# Side-chain swaps in a nanobody against ThiS

The target was the bacterial sulfur carrier protein ThiS: MSEPELILNGRAQAFPGADLLALLADMNVERNAKGVAVAVNGEIIPRSRWAETRLAPGDEVDVVGAVQGG

The starting binder was this nanobody, numbered sequentially along its chain: QVQLVESGGGSVQPGESLRLSCQASGRSVRILTAAWYRQAPGKQRELVARIAINGKTKYGDSAWGRFTISRDNTRNTVYLQMTSLNVEDTAVYYCNGPLLPEDTDTDPPEYWGRGTQVTVSS

Here is the predicted structure of the unmutated complex.
């Protein structure tokens, strides 16, 4: 069985087992970050749902508008 | 004021092609998921094509195989390439989608353009 992966901004990486908010924190994206939107599997996730959103192997996460170096 | 602006419409003959463009106007905003809809006189507005942030596309039945939605993130522009046009494609075409403002911590609001007319007649 292949290792589970997550697609982040078009790049595959090992699935960390984290929920969305934890993934965003690793990218230095807090819930009140300005100019940021997040989508999971093509669906924009409202900020109010970031903390409750869980990720599964194979999920595609797009974080747009993040600051450089994120 | 922030808005979506469509261009590229016009009158063409059956079998010809047109490319529609949709661009955000106003202060630093970014187009996210984007869609093209159309409405012919006396008909309901219908989905033509949609492109998600991740580039995945979906097409309405009337557009399948003839139209291609694409985006150019460096130009903050979404396109609809229409080929093999026929008279039934005559409609006002609308661009729709959420725009991400650079300086807010709110969810991206959704906008509609005012539309661009496409007329196919011989």

Every structure and every effect on binding described here came from computer prediction, with nothing measured.

## Trial 1: D107F

D107F, in the binder's CDR3, ranked far worse than the starting design. The aspartate had rested against target P46 and hydrogen-bonded to the backbone of target R47. With phenylalanine, the binder could not be placed reliably. The ring has no group to make that bond, and its bulk may have added to the problem.

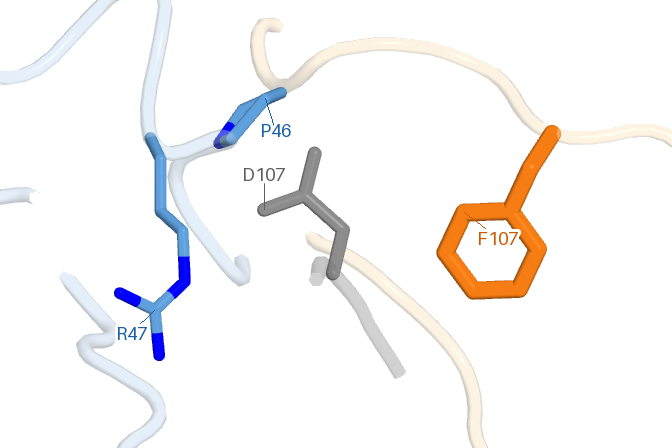
D107F laid onto the earlier design's pose, with the old side chain gray, the new one orange, and target P46 and R47 blue. Each close-up shows one of several predicted models, with close polar atoms joined by dashes; only those that persist from model to model count as bonds in the text.

## Trial 2: R30Y

R30Y, in CDR1, ranked about level with the start. The arginine had leaned on target V64, whereas the tyrosine found no lasting partner. Elsewhere, binder A52 came against target G42. Position 30 seemed to contribute little, and the running best was unchanged.

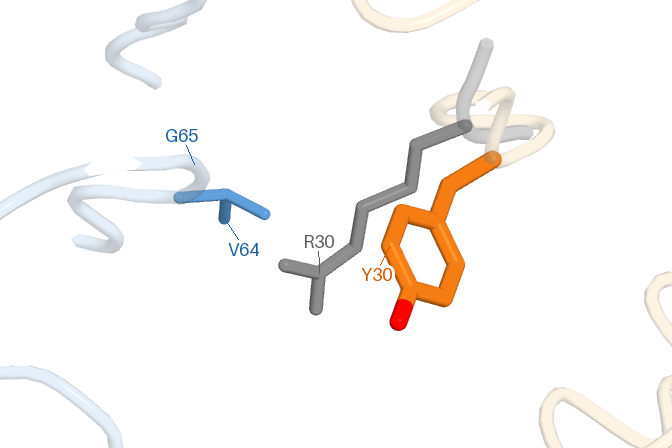
R30Y with target V64 and G65.

## Trial 3: T33I + D107T

The pair T33I + D107T was inferior by the score. In CDR1, T33 had only grazed target G42 and I44, while D107 had held the P46–R47 stretch. The variant gave no dependable pose. Shortening the reach of residue 107 and removing its charge may have hurt, but the isoleucine could also have been responsible.

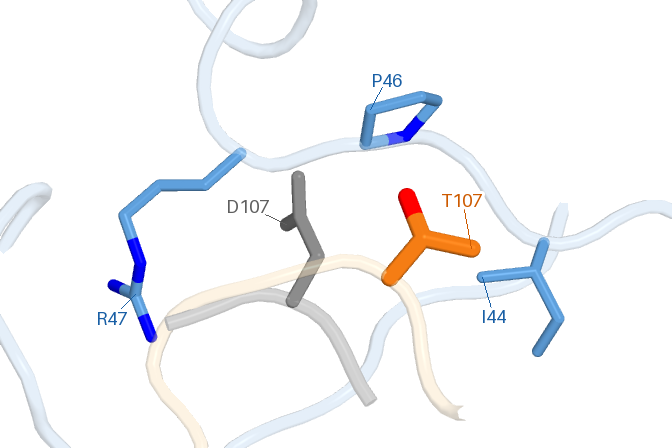
D107T with target I44, P46 and R47.

## Trial 4: N54G

With N54G, in CDR2, the ranking hardly moved. The asparagine's hydrogen bond to target E60 disappeared, and the glycine bonded through its backbone to target D62. One polar link may simply have compensated for the other. The running best kept its asparagine.

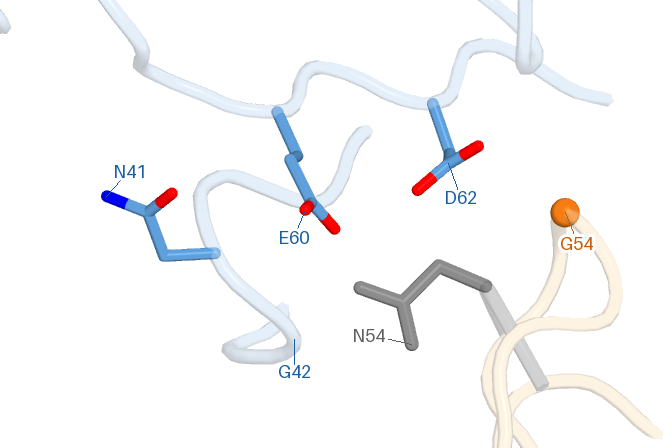
N54G with target N41, G42, E60 and D62.

## Trial 5: D103N

D103N, in CDR3, made no real difference to the score. Aspartate and asparagine both just brushed target K34, so the negative charge apparently mattered little. Binder R30 gained a hydrogen bond to the backbone of target G65, and binder A52 and N54 settled against target G42 and E60, respectively. Those additions brought no advantage, and the swap was left behind.

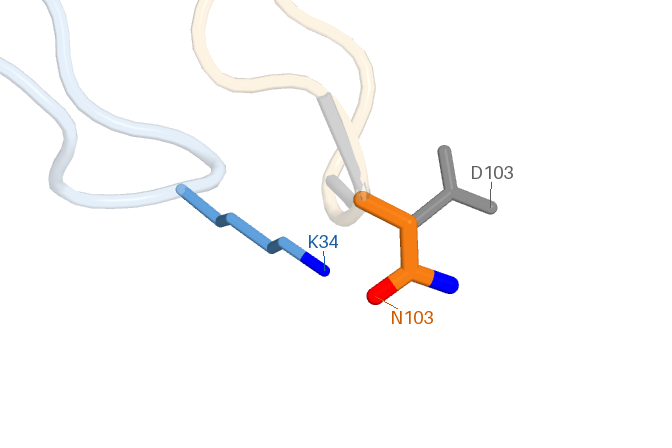
D103N with target K34.

## Trial 6: R30K + D103R

R30K + D103R also tied, roughly, with the running best. The lysine kept the contact with target V64 and added a hydrogen bond to the backbone of target G65. R103 remained at the fringe of target K34, despite the reversed charge. In CDR2, N54 and K56 lost their hydrogen bond and salt bridge to target E60, suggesting that those links were dispensable or were offset. Neither swap was kept.

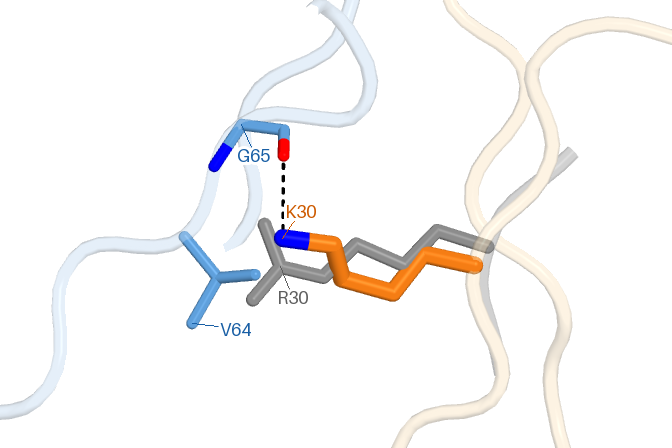
R30K with target V64 and G65.

## Trial 7: I53V + T106G

I53V + T106G ranked better and became the running best. In CDR2, the isoleucine had lain on target I44, D62 and V64. The smaller valine gave up V64, kept I44 and D62, and reached A39 and G42, forming a backbone-to-backbone hydrogen bond with G42. Its binder neighbors A52 and N54 also closed onto G42, as though the shorter side chain let the loop sit nearer.

In CDR3, T106 had scarcely met target R47, but glycine bonded to it through the backbone, perhaps helped by its flexibility. Binder D105 lost its contacts with target N32 and R47, and binder K56 its salt bridge to target E60. Either swap, or both, could have produced the net gain.

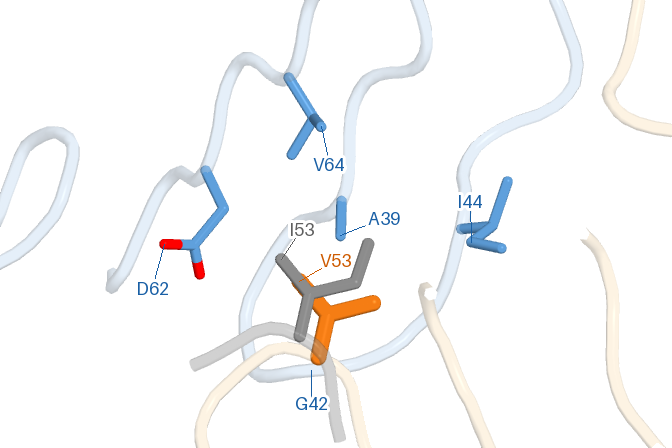
I53V with target A39, G42, I44, D62 and V64.

## Trial 8: V53N

V53N ranked worse than the new running best. The valine's packing and its backbone bond to target G42 vanished, leaving the asparagine in only glancing contact with target D62 and V64. Binder N54 also left target G42, and binder P98 left target I44. A polar amide was probably a poor match for a largely nonpolar patch that had accommodated both isoleucine and valine.

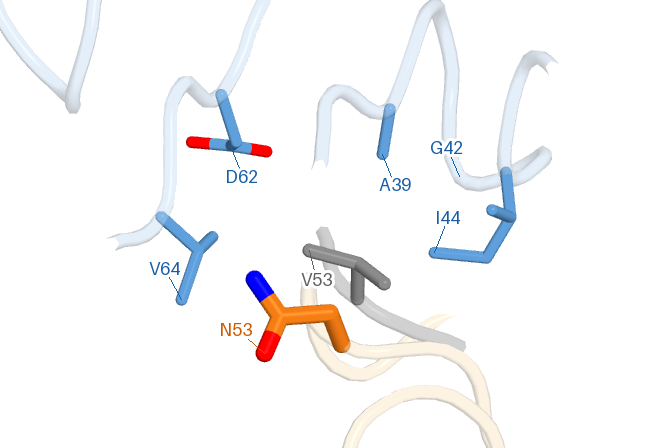
V53N with target A39, G42, I44, D62 and V64.

## Trial 9: S28D + D107Q

By the score, S28D + D107Q was inferior to the running best. In CDR1, residue 28 went from having no stable partner to skimming target A66 and V67. Q107 still lay on target P46 but lacked the aspartate's bond to the R47 backbone. Binder G106, P108 and N54 also lost their holds on target R47, A37 and G42, respectively.

New contacts from binder L32, L100 and E102 to target A37, A66 and G35 did not make up the difference. The loosening around R47 was a plausible cause, though S28D could not be ruled out.

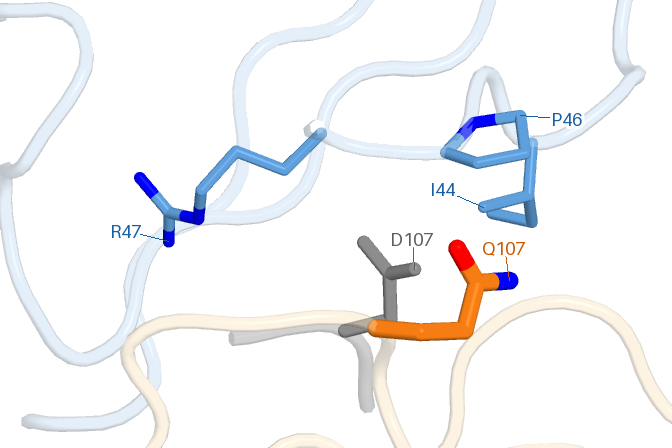
D107Q with target I44, P46 and R47.

## Trial 10: P108Y

P108Y, in CDR3, ranked far worse. The proline had sat against target A37, and with tyrosine no trustworthy pose emerged. Proline is compact and restricts the backbone, so the large ring may have crowded the target, or the loop may have lost a useful bend.

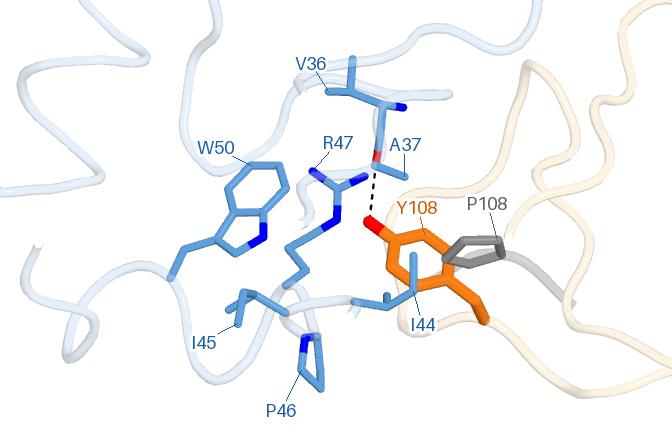
P108Y with target V36, A37, I44, I45, P46, R47 and W50.

## Trial 11: P98Q

P98Q, near the start of CDR3, proved superior by the score and was carried forward. Glutamine lay against target I44, just as proline had. The new contacts appeared elsewhere, as binder T33 and P108 joined it on I44. Releasing proline's backbone constraint may have let the loops gather around this hydrophobic side chain, since the glutamine showed no hydrogen bond to the target that would explain the gain.

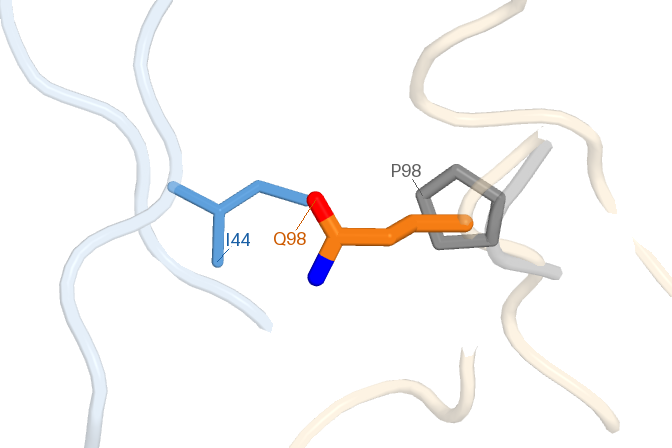
P98Q with target I44.

## Trial 12: A52L

A52L, in CDR2, ranked better and joined the running best. Alanine had touched only target G42, while leucine extended to E43 as well. Binder K58 also formed a salt bridge with E43. The larger side chain probably covered the nonpolar stem of the glutamate while leaving its charged tip available to the lysine.

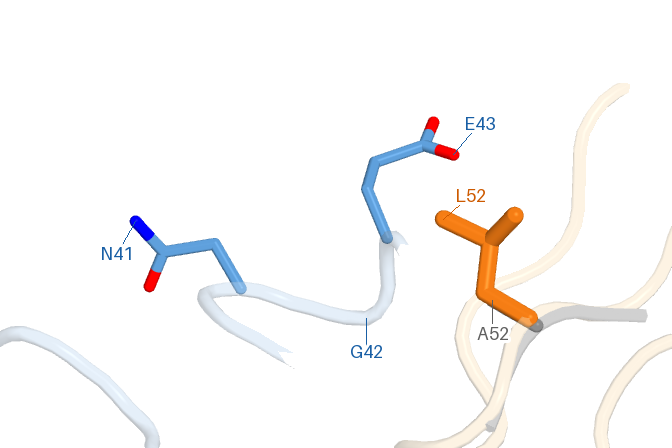
A52L with target N41, G42 and E43.

## Trial 13: L32M

The CDR1 swap L32M was far inferior by the score. Leucine had spanned target I44 and V64, and the methionine variant could not be positioned with confidence. Both residues are hydrophobic, so the branched shape of leucine may have mattered, though the contacts left the size of the drop unexplained.

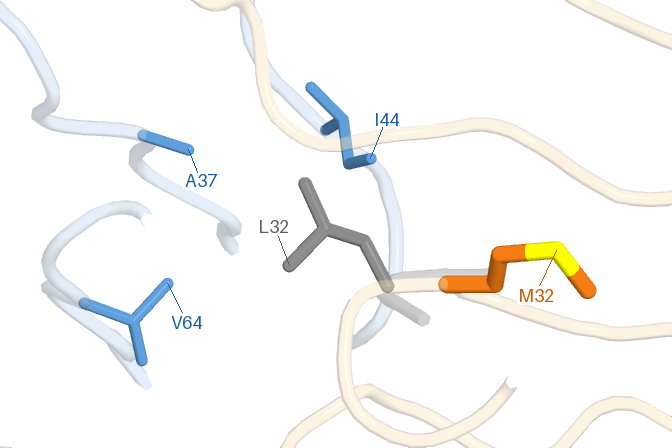
L32M with target A37, I44 and V64.

## Trial 14: Q98Y + D107R

Together, Q98Y + D107R ranked far worse than the running best. Tyrosine preserved the contact with target I44. R107 stayed on target P46 but lost the aspartate's packing and backbone bond at target R47. Binder G106 also let go of R47, binder V53 left target I44, and a salt bridge between binder R50 and target E43 broke.

Binder L32 reached target A37 and binder D105 bonded to R47, without rescuing the design. A positive charge beside R47 may have been unfavorable, but so may the tyrosine's bulk at I44.

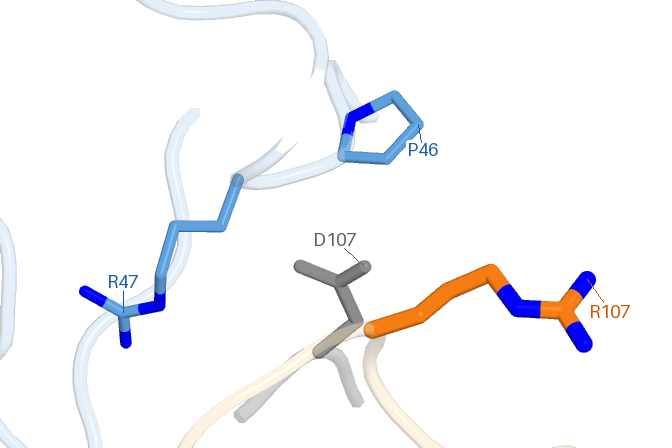
D107R with target P46 and R47.

## Trial 15: E102D

E102D, in CDR3, left the ranking essentially where it was. Glutamate had been in marginal contact with target G35, and the shorter aspartate lightly touched G35 and A66. Binder L52 slipped off target E43 at no evident cost. This peripheral position seemed to accept either acid, and the running best retained E102.

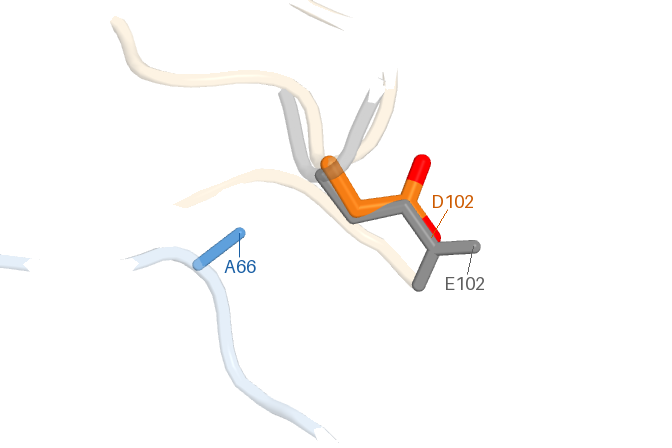
E102D with target A66.

## Trial 16: G106Y + P108R

G106Y + P108R came out far inferior by the score. Y106 lost glycine's backbone bond to target R47 and merely grazed V36 and R47. R108 kept no stable contact where proline had covered target A37 and I44. Binder L32, T33 and L52 also came away from target V64, I44 and E43, respectively. Large side chains likely disrupted this close-fitting stretch of CDR3, although their separate effects were unknown.

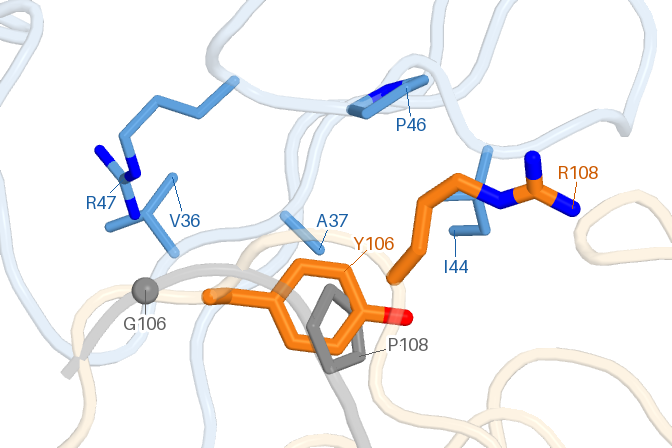
G106Y + P108R with target V36, A37, I44, P46 and R47.

## Trial 17: P108M

P108M ranked far worse as well. Methionine retained proline's contacts with target A37 and I44, but its neighbors suffered: binder G106 lost its bond to target R47, binder D107 left target P46, and binder T33 left I44. Binder D105 picked up a backbone bond to R47. Since tyrosine and, in a pair, arginine had also fared badly here, proline probably shaped the loop in a way that hydrophobic contact alone could not replace.

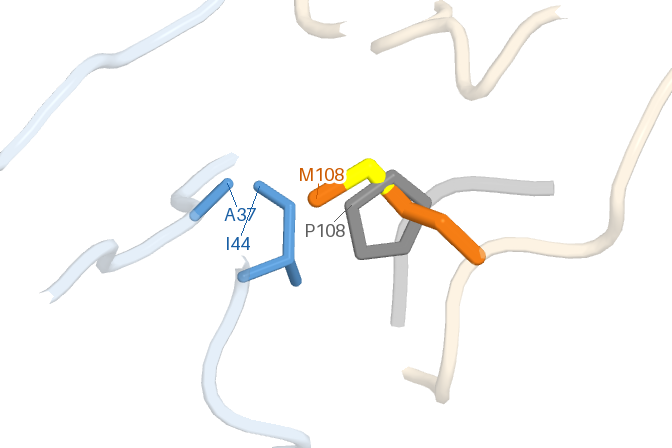
P108M with target A37 and I44.

## The resulting design

The overall best was the design from trial 12, carrying A52L + I53V + P98Q + T106G. It ranked far better than the start, and its interface was predicted with moderate confidence.

Its sequence was: QVQLVESGGGSVQPGESLRLSCQASGRSVRILTAAWYRQAPGKQRELVARILVNGKTKYGDSAWGRFTISRDNTRNTVYLQMTSLNVEDTAVYYCNGQLLPEDTDGDPPEYWGRGTQVTVSS

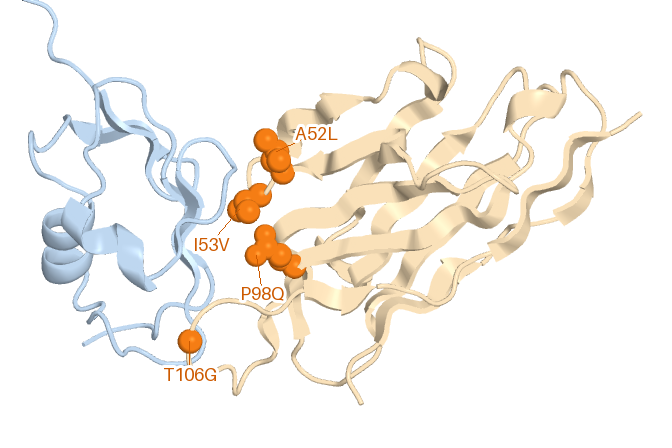
The whole final complex, with the target pale blue, the binder pale orange, and side chains that differ from the start as orange spheres.

## What ThiS wanted from a binder

The predictions favored close, mostly nonpolar packing around target I44, A37 and V64. Binder L32, T33, V53, Q98 and P108 converged on I44, while L100 covered A37 and V64. Leucine was preferred to methionine at binder position 32, a small hydrophobic residue to asparagine at 53, and glutamine to proline at 98. Beside that patch, target G42 and E43 suited a leucine at binder position 52, with binder R50 and K58 supplying positive charge for E43.

At target P46 and R47, the favored binder motif was G106, D107 and P108: a flexible glycine, an aspartate bonded to the target backbone, and a rigid proline. Glycine's benefit was seen only alongside I53V. Every variant that replaced D107 or P108 ranked worse, although several carried a second swap.

Binder positions 30, 54, 102 and 103 tolerated the swaps tried, and extra contacts did not by themselves raise the ranking. The predictions argued for preserving L32, keeping position 53 nonpolar, and avoiding bulky or positively charged side chains across positions 106 to 108.